The target is a cupin type-2 domain protein from Burkholderiales, possibly one domain of a longer chain.

Target sequence: MAQAHARPGEVVRLAPYGERLAEHRTTAILKAEQLELVRIVLPAGRGLPEHRAPGEITVLCLEGRIAFDTPAGRQVMQAGDLIHLPRQEPHALLALENASALVTLCIARTA

Starting binder, a nanobody: EVKLVESGGGLVQPGGSLRLSCAASGSLFFYEFIGWYRQTPGKQRDLVADITNDGSTNYGDSVKGRFTISRDNTKNTVYLQMNSLKPEDTAVYYCYGKLFGGNEYWGQGTQVTVSS

The predicted pose of the binder on its target:
Amino acid sequence: MAQAHARPGEVVRLAPYGERLAEHRTTAILKAEQLELVRIVLPAGRGLPEHRAPGEITVLCLEGRIAFDTPAGRQVMQAGDLIHLPRQEPHALLALENASALVTLCIARTA
Amino acid sequence: EVKLVESGGGLVQPGGSLRLSCAASGSLFFYEFIGWYRQTPGKQRDLVADITNDGSTNYGDSVKGRFTISRDNTKNTVYLQMNSLKPEDTAVYYCYGKLFGGNEYWGQGTQVTVSS
């Protein structure tokens, strides 16, 4: 079921899970040469403690409400909201409602 | 802050058993994989066992059949049951995890010594 990554050129459907969100888990959507895409699944009240990524990221909220903490403070994201973070920027997430989000990670390479 | 904290190391006789625990910050479902490496002085860290977010397990050849990795998602803890221990299992055992879309994290290590 999980772990099958999308192939180049394959359409990926990212519709909200809705009421069945708790039946799903965080998965990698694809891993390419310079990009890794992950769908984060967060039941209400669950979150990721402060962590960092090795490259630039974007986080697109697909459904629900997510409290997104950075050194600049907390911002609440809802469906359609996007945030960008530079390499190694500390951040934490807390789902205020059942939520999912698409994370795009730029994979850093040495020259 | 993401942390991985090992416990359960110690001194054990050959043929004995030991259970290591790794307490992870946050939900284990955020780890693409999490598990154990071990290191003897002067050598690189070697995979002992890991478990993926979907429950698939992977073992190093030297521990297959003797060690079992498992997890308790309600306690966000990963266990390594080590049976039929041998002197060559003596090492520092590190919890290691890779977050989805994030960094790799290492614990501080716990010493396992198998000696008569």

The site spans strands and loops, including target residues R25 to A28, K31, E36, V38, I40 and R46 to P54. Numbering runs sequentially along each chain rather than by an antibody scheme. All structures and binding outcomes here are predictions, with no measured affinities behind them.

## Round 1

Binder D54, in CDR2, only grazes target R25. What does D54→H do?

It underperforms in silico and is dropped. The histidine lies against target M1 and A2 and hydrogen-bonds to the M1 backbone. Meanwhile, binder K98 loses its salt bridge to target E36, and binder N103 loses target R52, which may outweigh the gains.

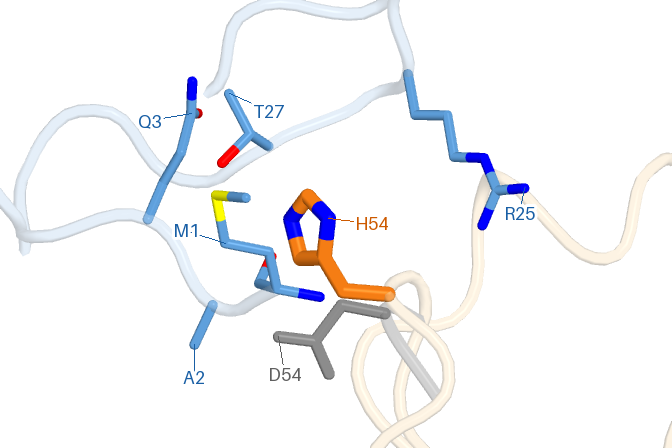
D54→H near target M1, A2 and R25, with the old side chain gray, the new one orange and target residues blue. These views use one predicted model apiece and draw its polar contacts as dashes; the text counts only contacts that most of the models share.

## Round 2

In CDR3, K98 pairs with target E36, and Y105 hydrogen-bonds to the target's R52 backbone. How does K98→P/Y105→R fare?

The calculation strongly disfavors it, and no reliable bound arrangement emerges. Proline could distort the loop and arginine could repel R52, but their effects cannot be separated.

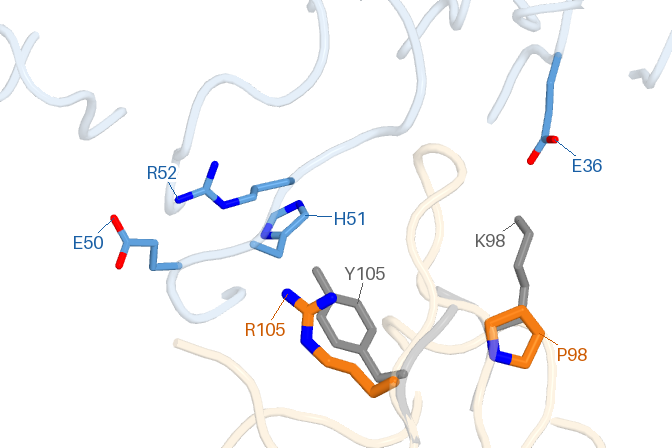
K98→P/Y105→R laid onto the earlier design's pose, with target E36, E50, H51 and R52.

## Round 3

Binder D54 brushes target R25, while G102 in CDR3 skims target R52, A53 and P54. What follows from D54→E/G102→A?

The pair is predicted to be helpful and becomes the running best. E54 grazes target A2, A102 also reaches target H51, and binder F30 and N53 gain contacts with target T26. Alanine may steady the loop, though this round cannot assign credit.

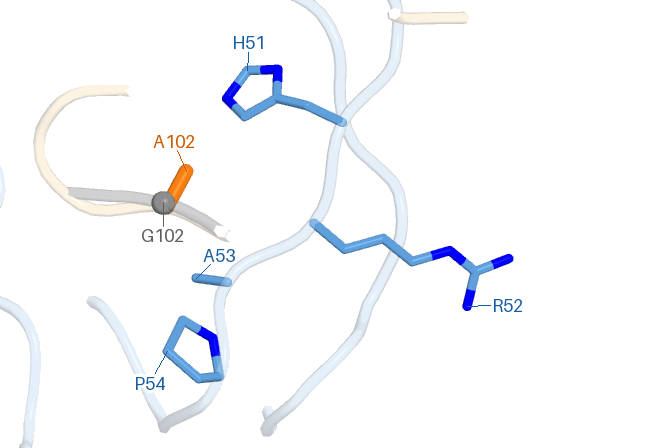
G102→A beside target H51, R52, A53 and P54.

## Round 4

F29 in CDR1 rests on target R25, and F100 in CDR3 covers target T26, T27, A28 and V38. What about F29→G/F100→W?

This variant is disfavored by the calculation. G29 only brushes T26, W100 misses T27, and binder G101 loses its backbone hydrogen bond to target E36. Either lost CDR1 packing or a bulkier ring shifting CDR3 could be responsible.

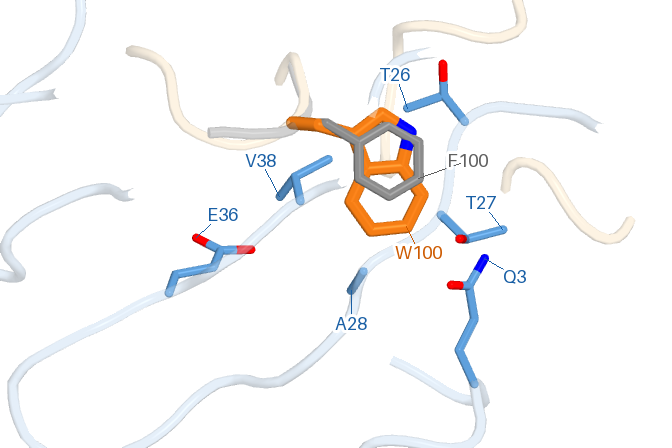
F100→W with target T26, T27, A28, E36 and V38.

## Round 5

Binder G101 hydrogen-bonds to target E36 through its backbone. What happens with G101→Y?

Tyrosine outperforms glycine in silico and joins the running best. The backbone bond stays, while the side chain nestles among target I40, H51, A53, I57 and V103 and hydrogen-bonds to H51 and H91. It seems to fill a largely hydrophobic pocket whose histidines can satisfy its hydroxyl.

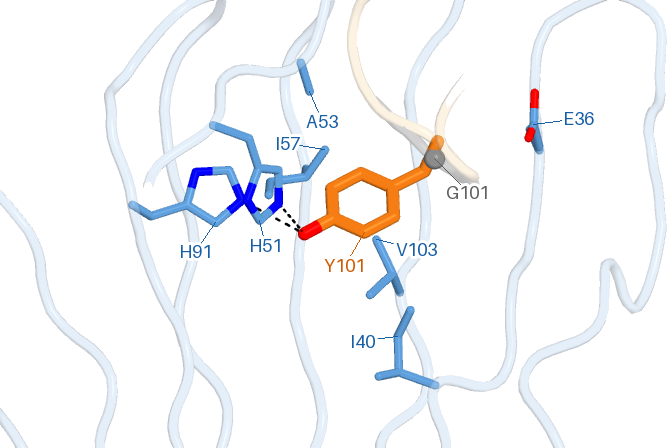
G101→Y among target E36, I40, H51, A53, I57, H91 and V103.

## Round 6

Binder F29 leans on target R25. N103 in CDR3 lies against target R52 and A53, sharing a backbone hydrogen bond with R52 and bonding to target Q88. How does F29→D/N103→G compare?

It is predicted to be harmless but no better, so the running best stands. D29 grazes target T26 and R46, and G103 makes no lasting contact. New hydrogen bonds from binder S27 to R46 and binder N53 to T26 may offset the loss.

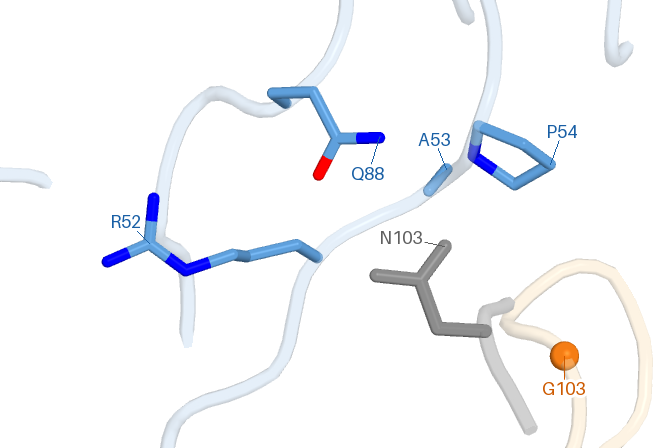
N103→G near target R52, A53, P54 and Q88.

## Round 7

Binder A102 now sits against target H51. What is the effect of A102→G?

The reversion is predicted to be harmful, so alanine stays. Glycine merely skims target R52, A53 and P54. The methyl group probably supplies both packing and loop stiffness.

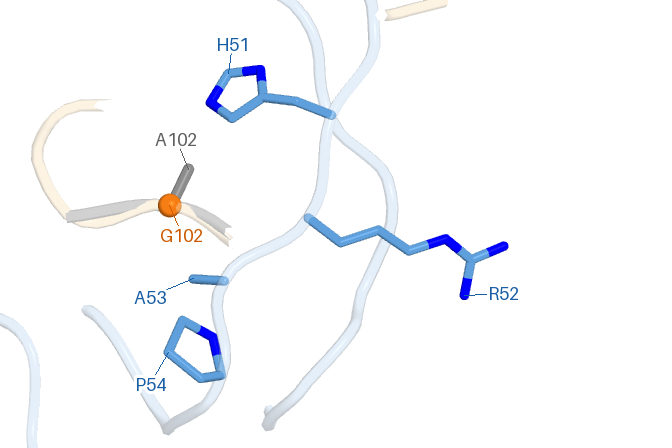
A102→G beside target H51, R52, A53 and P54.

## Round 8

Binder E54 lightly touches target M1, A2, Q3 and R25. Where does E54→D lead?

The calculation is indifferent, and E54 is retained. Aspartate keeps the charge and still brushes A2 and R25. With round 7, this suggests that alanine supplied the gain in round 3.

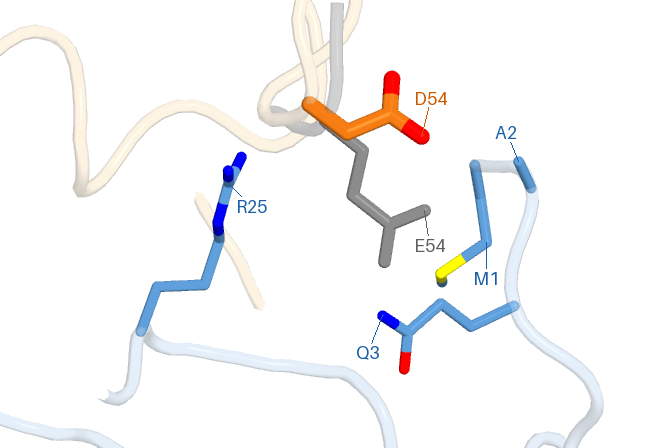
E54→D near target M1, A2, Q3 and R25.

## Round 9

E32 in CDR1 forms a salt bridge with target K31 but also lies near the like-charged target E36. How does E32→G turn out?

It underperforms badly in silico. Glycine has no stable contact, and hydrogen bonds from binder V2 to target E50 and binder Y105 to target R52 also disappear. The salt bridge likely helps position the whole binder, outweighing any repulsion from E36.

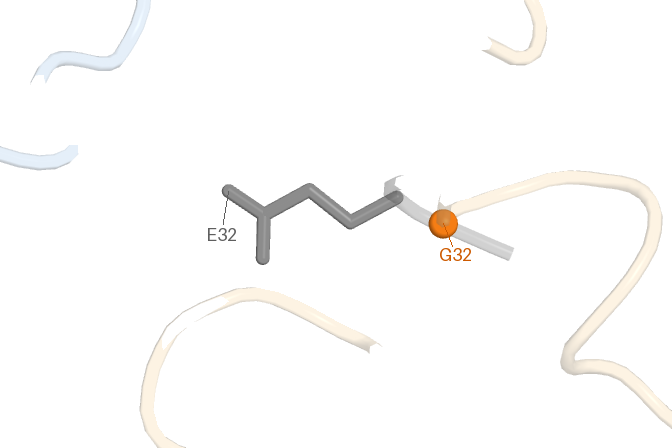
E32→G with the old binder laid onto the new pose and no target residue close enough to draw.

## Round 10

Binder Y105 hydrogen-bonds to the backbone of target R52. What does Y105→E bring?

The calculation disfavors it. Glutamate finds no steady partner despite the nearby arginine, and the bond from binder V2 to target E50 is lost. Tyrosine's reach and hydrogen-bond donor probably suit this spot better than a negative charge.

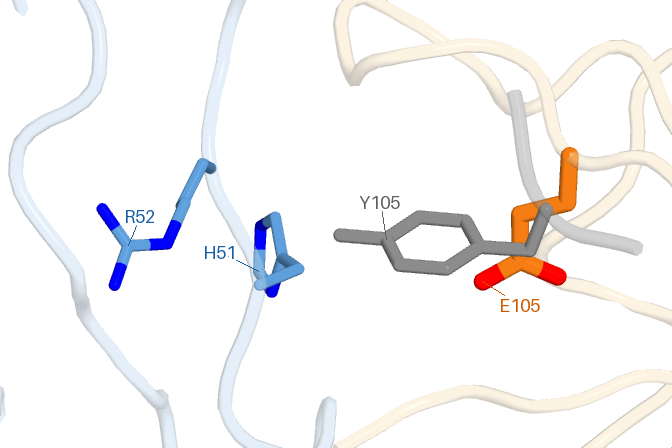
Y105→E near target H51 and R52.

## Round 11

Binder Y101 occupies the pocket and bonds to target E36, H51 and H91. What comes of Y101→L?

Leucine is predicted to be very harmful. It settles against target E36, V38, V103 and L105 without any of those hydrogen bonds. Being shorter and lacking a hydroxyl, it apparently cannot reach or satisfy the histidines.

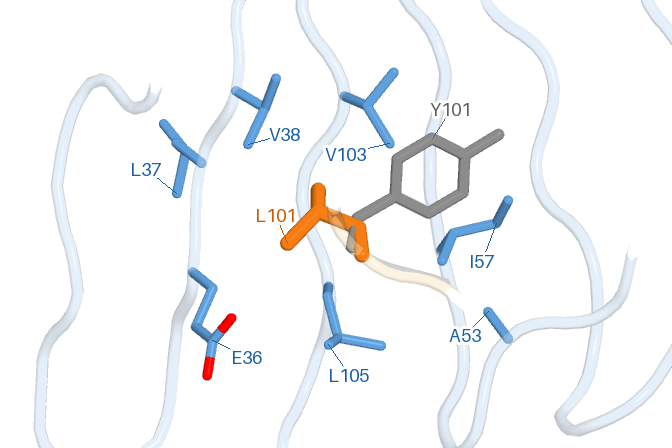
Y101→L among target E36, V38, A53, I57, V103 and L105.

## Round 12

Binder F29 still rests on target R25, and N103 engages target R52, A53 and Q88. How does F29→D/N103→D do?

It is favored by the calculation and becomes the running best. D29 just brushes target T26, binder N53 bonds to T26 instead of R25, and D103 keeps the asparagine's contacts.

This variant differs from round 6 only at position 103, so aspartate is preferred over glycine there, plausibly because it preserves those contacts and puts a negative charge near R52. Its advantage over asparagine is not isolated.

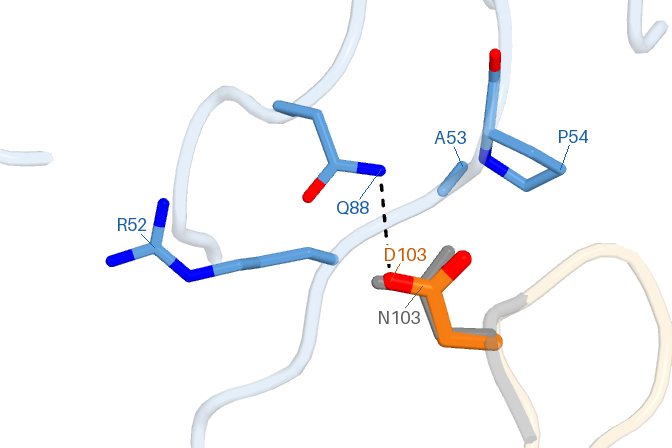
N103→D with target R52, A53, P54 and Q88.

## Round 13

S27 in CDR1 skims target R46 and G47, while Y101 fills the pocket by target H51 and H91. What results from S27→V/Y101→I?

The variant underperforms by a wide margin in silico. V27 lies against R46, and I101 meets target E36, V38, V103 and L105 without hydrogen bonds. The resemblance to leucine points to position 101, though valine may contribute.

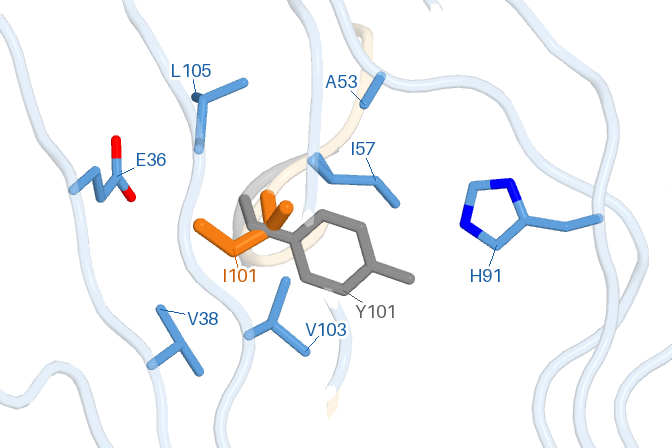
Y101→I among target E36, V38, H91, V103 and L105.

## Round 14

Binder Y101 bonds to target E36, H51 and H91, while Y105 leans on H51 and bonds to the target's R52 backbone. What about Y101→S/Y105→W?

The pair is heavily disfavored by the calculation. S101 packs only against target L105, and W105 keeps H51 but loses the R52 bond. Serine's hydroxyl is probably too close to the backbone to replace tyrosine's, but either substitution could be costly.

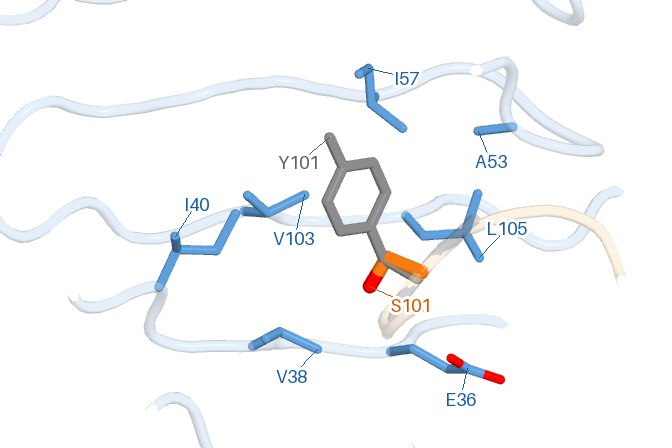
Y101→S with target E36, V38, I40, V103 and L105.

## Round 15

Binder S27 grazes target R46 and G47, and Y101 reaches the pocket's histidines. How does S27→A/Y101→N fare?

The predicted harm is large. A27 still brushes R46, while N101 bonds to the target's E36 backbone and contacts target V38, V103 and L105. A short amide likely suits this greasy surface poorly and misses the histidines, although alanine's share is untested.

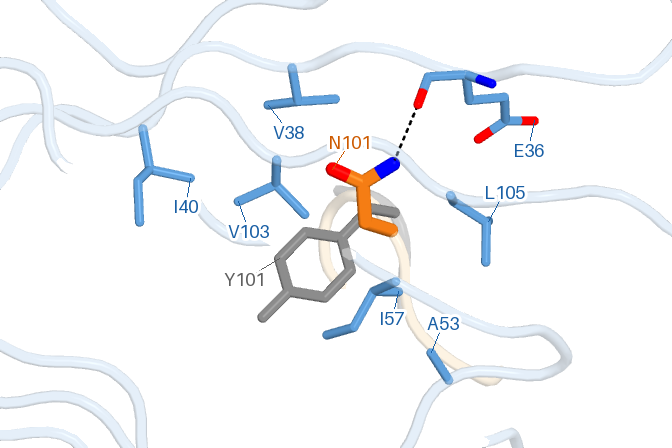
Y101→N among target E36, V38, I40, V103 and L105.

## Round 16

F30 in CDR1 lies against target I40 and L48. What does F30→V change?

The two are about level in silico, and F30 stays. Valine keeps L48 but gives up I40, while binder Y101 gains contact with L48. A smaller hydrophobic group seems sufficient here.

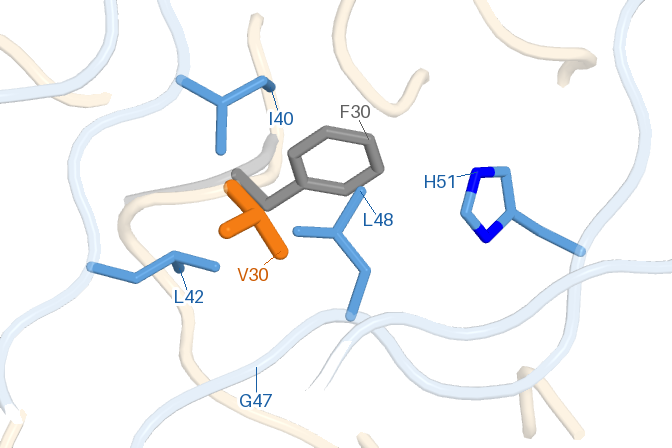
F30→V near target I40, L42 and L48.

## Round 17

Binder Y101 sits in the pocket, and A102 rests on target H51. What happens with Y101→G/A102→G?

The double substitution is predicted to be harmful and is set aside. Both glycines only skim the target, although binder K98 regains its salt bridge to target E36. The setback is smaller than with the other replacements of Y101, perhaps because a flexible loop adapts more easily than one carrying an ill-fitting side chain.

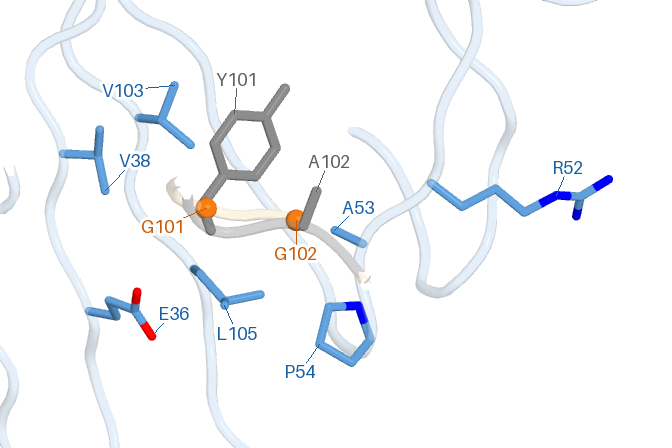
Y101→G/A102→G with target E36, V38, R52, A53, P54, V103 and L105.

## What this target wants

The best design overall comes from round 12 and carries F29→D/D54→E/G101→Y/G102→A/N103→D. It far outperforms the start in silico, with a confidently modelled interface.

Final sequence: EVKLVESGGGLVQPGGSLRLSCAASGSLDFYEFIGWYRQTPGKQRDLVADITNEGSTNYGDSVKGRFTISRDNTKNTVYLQMNSLKPEDTAVYYCYGKLFYADEYWGQGTQVTVSS

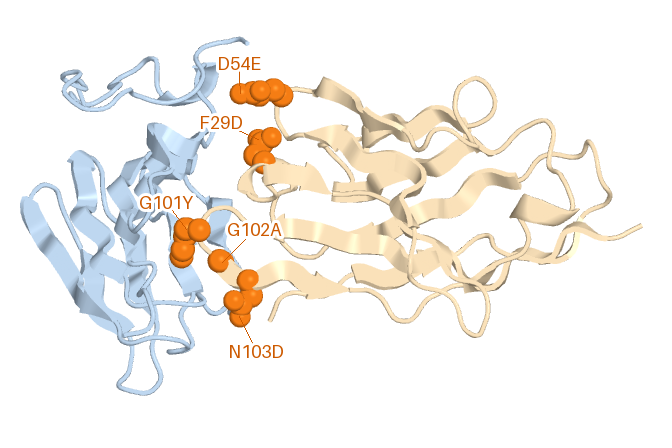
The final complex, with the target pale blue, the binder pale orange and side chains that differ from the start as orange spheres.

The predictions favor an interface carried by CDR3. Binder position 101 calls for tyrosine, with its ring in the hydrophobic pocket and its hydroxyl within reach of target H51 and H91. Alanine at 102 packs against H51, aspartate at 103 suits target R52 and Q88, and tyrosine at 105 bonds to the R52 backbone. F100 covers target T26 to A28 and V38, though its role is not tested alone. In CDR1, glutamate at 32 pairs with target K31.

There is more freedom at binder position 30, where phenylalanine and valine do equally well in the calculation, and at 54, where either acid serves. The predictions argue against aliphatic or short polar side chains at 101, glycine at 32 or 102, glutamate at 105, histidine at 54, and proline at 98 combined with arginine at 105.